# Designing a minibinder for a Brachybacterium MarR-type protein

The target is an HTH marR-type domain-containing protein from Brachybacterium.

Target sequence: MSVPRNVSALIPVVAREHRSLAGELLQPLGLYPGQELALMLLAESSPRSLAELAEILHVTAPTMTVMIQRMEKKGLVTKERSTENRRQVEVRLTVEGERTHERVLGLWDTLDARTVSHLSPAEQVELQRLLRLTLDGVREAAEG

Starting binder: MKRRFSRAELAEAVERILEERGRRMTYVHAQLILNLYRYYFRRQGEVTEEEFRRAVERAVRIVSR

The two are predicted to dock like this:
């Protein structure tokens, strides 16, 4: 199957392949989509309530519960009931969770490097400029 | 004075600060900023420029970790 030559058709193809690469880089760490975002939030502030995490990540409470349970089994977080509100579950990042977060940050550098690996520095600058212009056009059309 | 700030305005403000600090916005930062925009601004609607600036500062703290 050939790669589309039309720029508008290329955009979703590149986006899909880029997202797939991000997933492949996370897989060796045993992380599923969303868990890396939870780590980032918890690295900024810990503990956080499970309800708050679900709201920020835009997932249902049951989905967040399963995600946190899996992360706890891997030693990345711990759960505890709030002393002020026993219905509220607090999620705390562990030392291993912080180390895993740091490894994930390195993966994003890898993703960036691989994304532009066939581009010279000058081509990277030009592509950035062209992508911003393209985005501006798409946003203007959607507002009009 | 209050107005509605766009998702793009939040993302651009955060990116500017990261670049000033010699840091680059990554794939995951862009994803999280969309979630934070929804979280911070869905509840407030129109806000002052100072309220917007504070939301930008909170977002920068999160993505800087």
């Amino acid at each position: 199957m050939s790669v589309p030559r039309n720029v508008s058709a290329l955009i979703p193809v590149v986006a899909r392949e880029h997202r797939s690469l991000a997933g492949e880089l996370l897989q060796p760490l045993g992380l599923y989509p969303g868990q890396e975002l939870a780590l980032m939030l918890l690295a900024e502030s810990s503990p956080r309530s499970l309800a708050e995490l679900a709201e920020i990540l835009h997932v249902t409470a049951p989905t967040m519960t399963v995600m946190i349970q899996r992360m706890e089994k891997k030693g990345l977080v711990t759960k505890e009931r709030s002393t002020e509100n026993r219905r509220q579950v607090e999620v705390r990042l562990t030392v291993e969770g912080e180390r895993t977060h740091e490894r994930v940050l390195g993966l994003w550098d890898t993703l960036d490097a691989r994304t532009v690996s066939h581009l010279s520095p000058a081509e990277q600058v030009e592509l950035q400029r062209l992508l911003r212009l393209t985005l501006d056009g798409v946003r203007e059309a959607a507002e009009g | 004075m209050k107005r509605r700030f766009s998702r793009a305005e939040l993302a651009e403000a955060v990116e500017r600060i990261l670049e000033e600090r010699g840091r680059r916005m990554t794939y995951v930062h862009a994803q999280l900023i969309l979630n934070l925009y929804r979280y911070y601004f869905r509840r407030q609607g129109e806000v002052t420029e100072e309220e917007f600036r504070r939301a930008v500062e909170r977002a920068v703290r999160i993505v800087s970790r």

All structures and binding effects described here are computed, and none is measured.

## Design 1: L36V + V63A + R65Q

What happens when two hydrophobic side chains shrink and the terminal arginine loses its charge?

Prediction: The design binds much worse than the incumbent, the best binder so far, and has no reliable pose. Binder L36 only grazes target I56, and V63 makes no steady contact. R65, however, forms a salt bridge with target E98 and hydrogen bonds to A43 and H101. Losing that charge is a plausible cause, though untested alone.

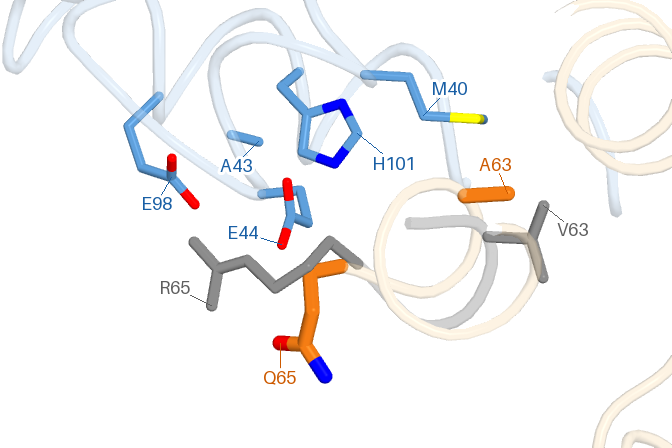
R65Q and V63A laid onto the earlier pose, with old side chains gray, new ones orange and target M40, A43, E44, E98 and H101 blue. Only one of the repeated predictions is pictured each time, with dashes for its possible hydrogen bonds; the description keeps to bonds found in a majority of the models.

## Design 2: R61E

Can position 61 reverse its charge?

Prediction: Binding is much worse, with no dependable pose. Binder R61 forms a salt bridge with target E44, so glutamate probably turns attraction into repulsion.

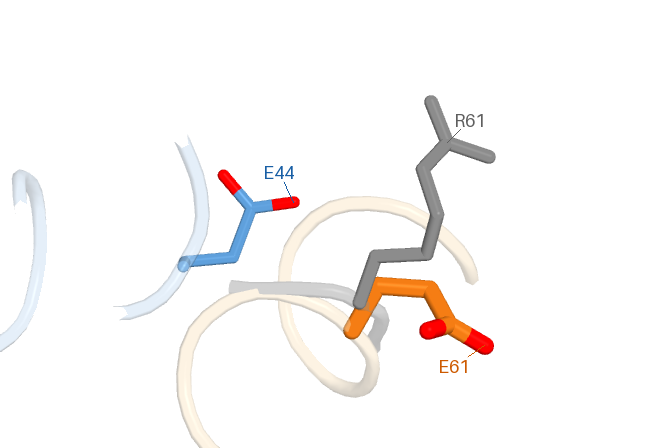
R61E beside target E44.

## Design 3: R24D

Does the same kind of reversal matter in a loop?

Prediction: This design binds worse and finds no convincing pose. Binder R24 only brushes target D112, but aspartate would bring like charges together.

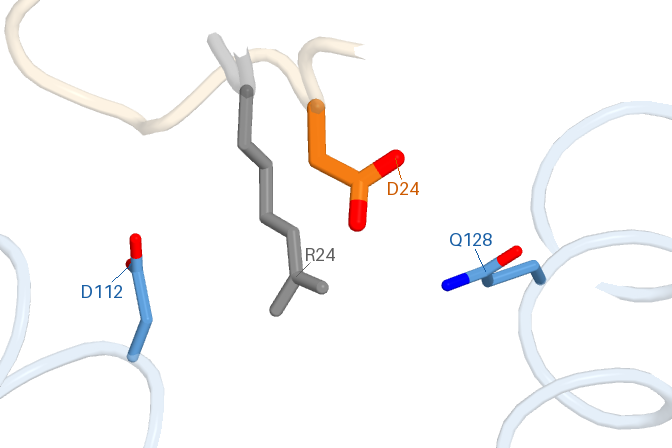
R24D with target D112 and Q128.

## Design 4: V28I + R43L

What do isoleucine and leucine bring to the loops?

Prediction: They make binding much worse, leaving the pose uncertain. Binder V28 nestles against target L37, M40 and W108, while R43 has no steady partner. Isoleucine may crowd that spot, but either substitution could be responsible.

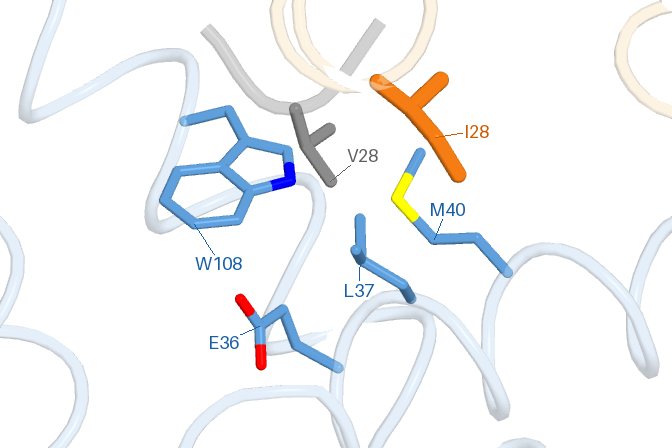
V28I with target E36, L37, M40 and W108.

## Design 5: T26V + A30F + L32F

How does the binder fare with a valine and two phenylalanines?

Prediction: It binds better, and becomes the incumbent. Binder V26 rests on target W108 as threonine did, and position 30 still has no steady contact. F32 keeps leucine's contacts with target M40 and L41 and adds L37 and L57. Fuller coverage of this hydrophobic patch may explain the gain, although no substitution is isolated. Elsewhere, binder L36 settles onto target I56, while H29 leaves target M40.

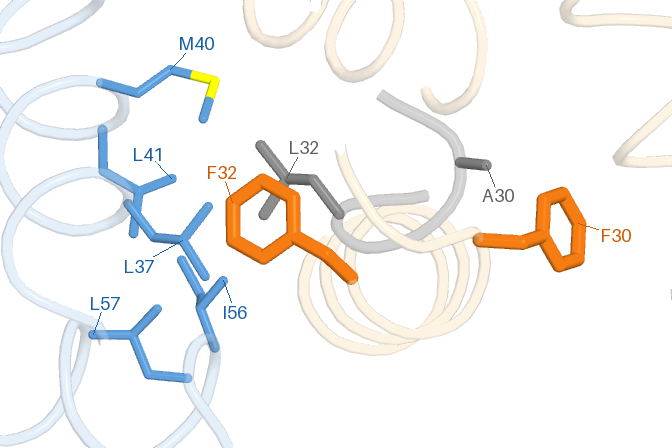
L32F and A30F, with the old binder laid onto the new pose, near target L37, M40, L41, I56 and L57.

## Design 6: Y27E + R58K + R65K

What if a tyrosine becomes acidic and two arginines become lysines?

Prediction: The result binds much worse, without a reliable pose. Binder R58 and R65 now pair with target E44 and D109, respectively, and lysine preserves their charge. The likelier problem is Y27E, which puts a carboxylate where a ring lay against target H18, A22, W108 and L111.

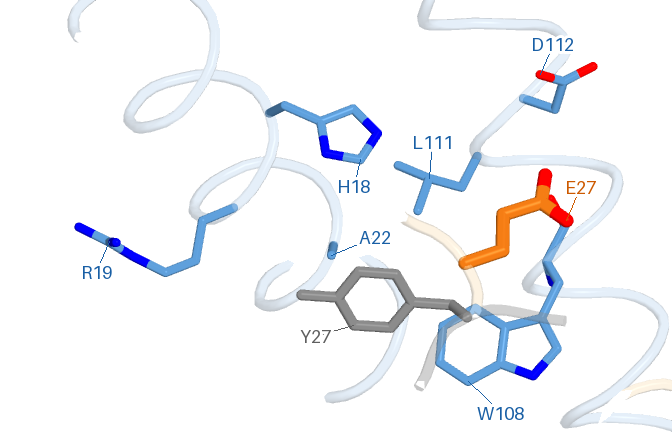
Y27E with target H18, R19, A22, W108, L111 and D112.

## Design 7: F41V

Does a smaller side chain at position 41 change anything?

Prediction: The design binds better and takes over as incumbent. Neither residue steadily touches the target. Binder R58 loses both its salt bridge to target E44 and its proximity to the like-charged R48, so the contacts offer no clear explanation.

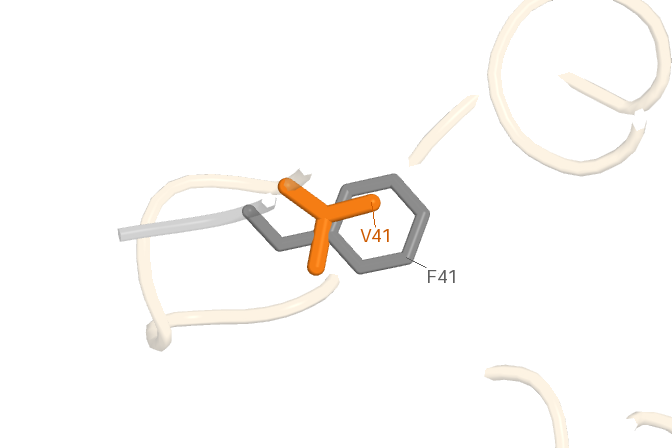
F41V, with no target residue close enough to draw.

## Design 8: R24F

Can an aromatic ring stand in for the loop arginine?

Prediction: With phenylalanine, binding is much worse. In the incumbent, binder R24 forms salt bridges with target D109 and D112. F24 lies against target Q128 instead, and binder Y27 loses target H18. The arginine probably holds this loop against the acidic surface.

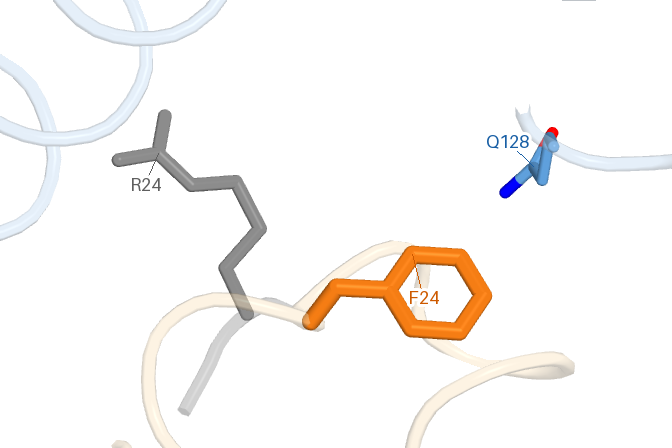
R24F near target Q128, with the old binder laid onto the new pose.

## Design 9: E15D

What does shortening an acidic side chain do?

Prediction: Binding is about the same, so the incumbent stays. Binder D15 retains glutamate's salt bridges to target R132 and R139, suggesting that either length serves.

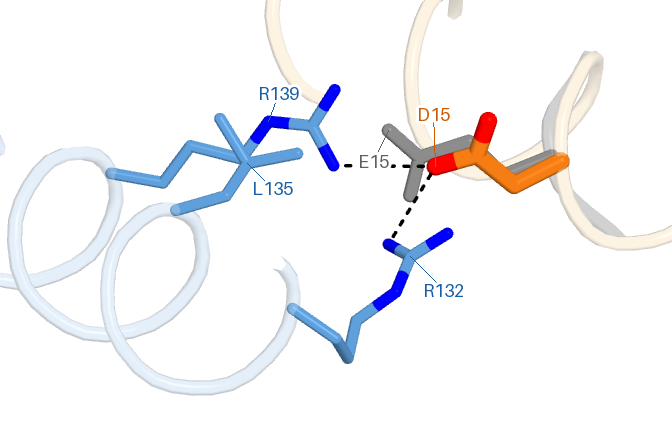
E15D with target R132, L135 and R139.

## Design 10: V60A + R65Y

How do alanine at 60 and a terminal tyrosine compare?

Prediction: The pair binds better, giving a new incumbent. Position 60 has no steady target contact before or after. Binder R65 touched target L105 and formed a salt bridge with D109. Y65 packs against both, reaches W108 and hydrogen bonds to D109. A ring with a hydroxyl seems suited to this mixed surface, though V60A may contribute. Binder Y40 also gains a hydrogen bond to target R48.

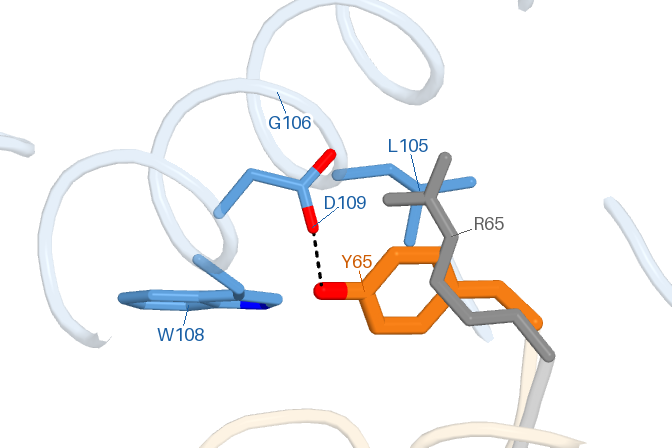
R65Y with target L105, G106, W108 and D109.

## Design 11: E12Y

What does tyrosine do in the first helix?

Prediction: Binding hardly changes, and the incumbent remains. Binder E12 only skims target R139, and Y12 has no steady partner, so little seems to be at stake.

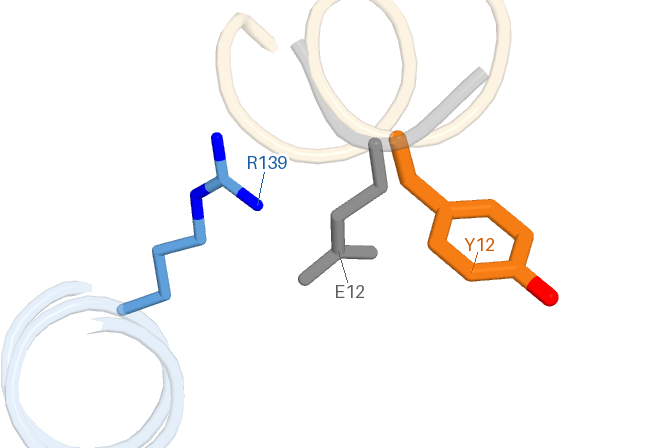
E12Y near target R139.

## Design 12: F32G + R58N + R61M

What follows from removing a ring and two positive charges?

Prediction: The design binds much worse and has no settled pose. Binder F32 covers target L37, M40, L41, I56 and L57, while R58 and R61 both pair with target E44 in the incumbent. Glycine offers no side chain for packing, and neither N58 nor M61 can form a salt bridge. Any of these losses could matter.

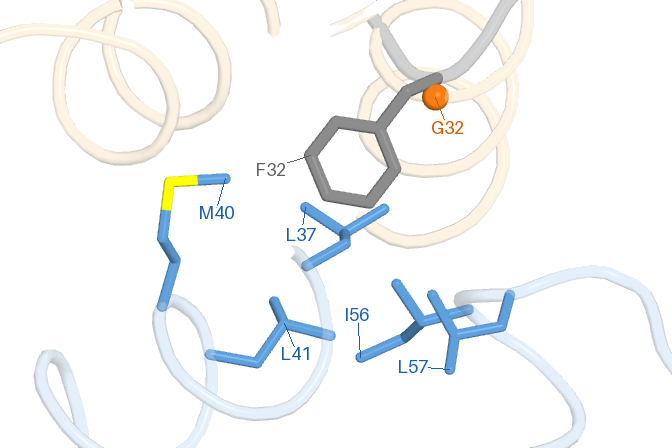
F32G with target L37, M40, L41, I56 and L57.

## Design 13: E19M + R24T + Y27G

How do methionine, threonine and glycine fare at these positions?

Prediction: Together they bind much worse. Binder M19 gains a contact with target R132 that glutamate lacked. T24, however, gives up the salt bridges to target D109 and D112, and G27 loses tyrosine's packing on H18, R19, A22, W108 and L111. These losses probably outweigh the gain.

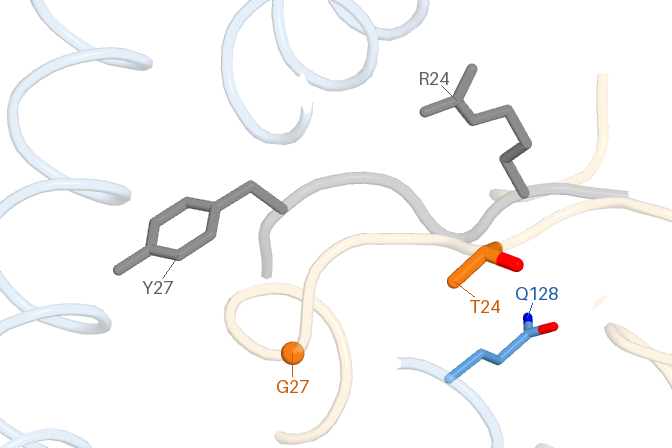
Y27G and R24T, with the old binder laid onto the new pose and target Q128 drawn.

## Design 14: F32Y + L36Q + Y40W

Can the second helix take a hydroxyl, an amide and a larger ring?

Prediction: Binding becomes much worse, and no trustworthy pose emerges. Binder F32 and L36 both pack on target I56, so their replacements would bring polar groups to a hydrophobic surface. Tryptophan also removes the hydroxyl available for binder Y40's hydrogen bond to target R48. The effects cannot be separated.

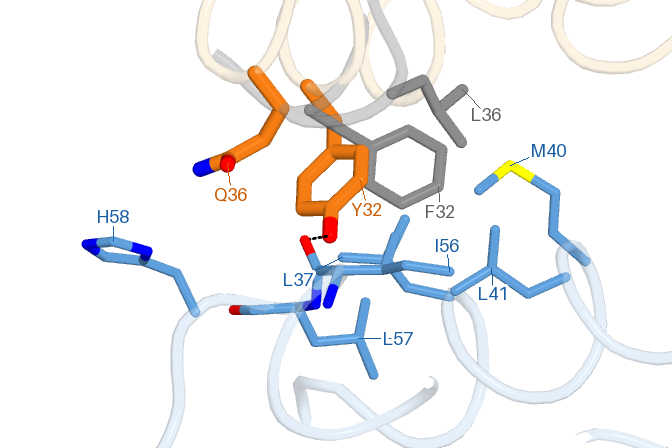
F32Y and L36Q with target L37, M40, L41, I56, L57 and H58.

## Design 15: E15W + V26M + F32K

What happens with bulkier residues at 15 and 26 and lysine at 32?

Prediction: This combination binds much worse. Binder W15 trades a salt bridge with target R139 for packing on R132. M26 keeps target M40 and W108 and adds H101 and L105. K32 retains only target L37, and its charge probably suits the hydrophobic patch poorly.

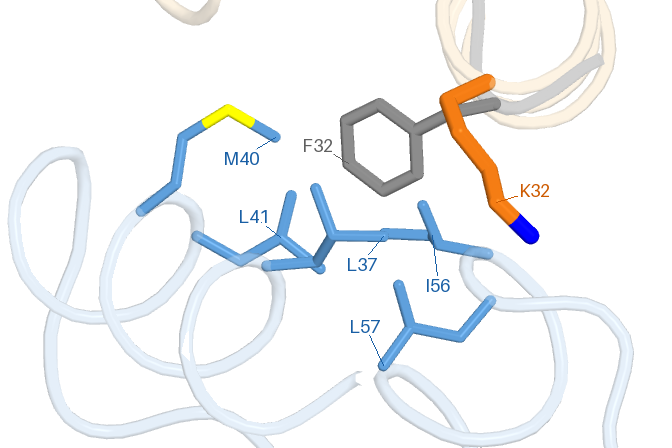
F32K with target L37, M40, L41, I56 and L57.

## Design 16: E12L + F32A + R61K

How does alanine at 32 fare alongside leucine at 12 and lysine at 61?

Prediction: The design binds much worse. Binder L12, like glutamate, only grazes target R139. A32 leaves the hydrophobic patch almost uncovered, just brushing target L37. K61 keeps its charge but loses the salt bridge to target E44, so side-chain reach may matter at both 32 and 61.

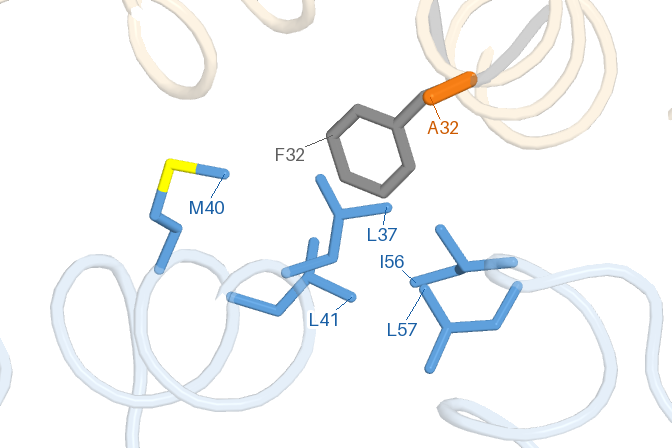
F32A with target L37, M40, L41, I56 and L57.

## Design 17: V26Y + R58N

What comes of tyrosine at 26 and asparagine at 58?

Prediction: Binding is worse, and the incumbent holds. Binder Y26 keeps target M40 and W108, adds L105 and hydrogen bonds to H101. Yet N58 loses target E44, and the binder's links from Y40 to target R48 and from R43 to target E55 disappear. The larger side chain may shift the binder, but R58N could also contribute.

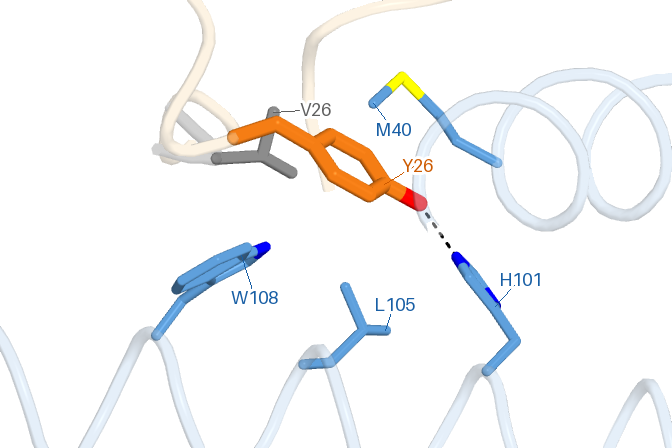
V26Y with target M40, H101, L105 and W108.

## What does this target want?

Design 10 is the overall best, carrying T26V + A30F + L32F + F41V + V60A + R65Y. It is predicted to bind much better than the starting binder, with a confidently modelled interface.

Final binder: MKRRFSRAELAEAVERILEERGRRMVYVHFQFILNLYRYYVRRQGEVTEEEFRRAVERAARIVSY

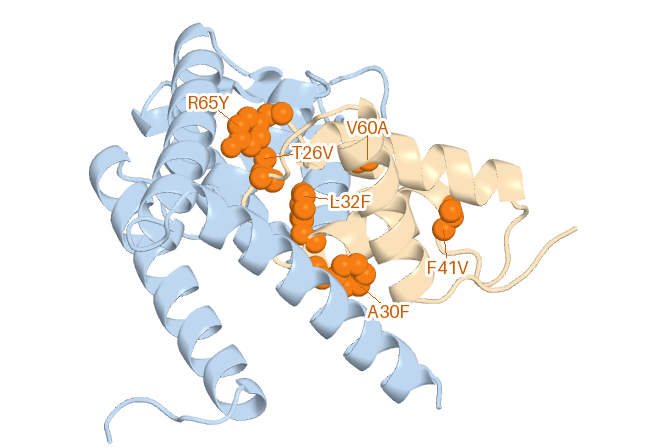
The final complex, with the target pale blue, the binder pale orange and side chains that differ from the start as orange spheres.

The predictions favor hydrophobic packing flanked by matching charges. Binder F32 covers the target patch of L37, M40, L41, I56 and L57, supported by nonpolar L36 and I62. Around target W108, they favor a compact V26 and tyrosines at binder positions 27 and 65. Binder Y39 and Y40 add hydrogen bonds to target E52 and R48.

They also favor arginine at binder position 24, facing target D109 and D112, and at 61, facing target E44. Either acidic residue serves at binder position 15, near target R139.

The clearest things to avoid, according to the predictions, are acids at binder positions 24 and 61 and phenylalanine at 24. Designs that strip the ring from 27, or make 32 smaller or more polar, also fare poorly, though always alongside other substitutions.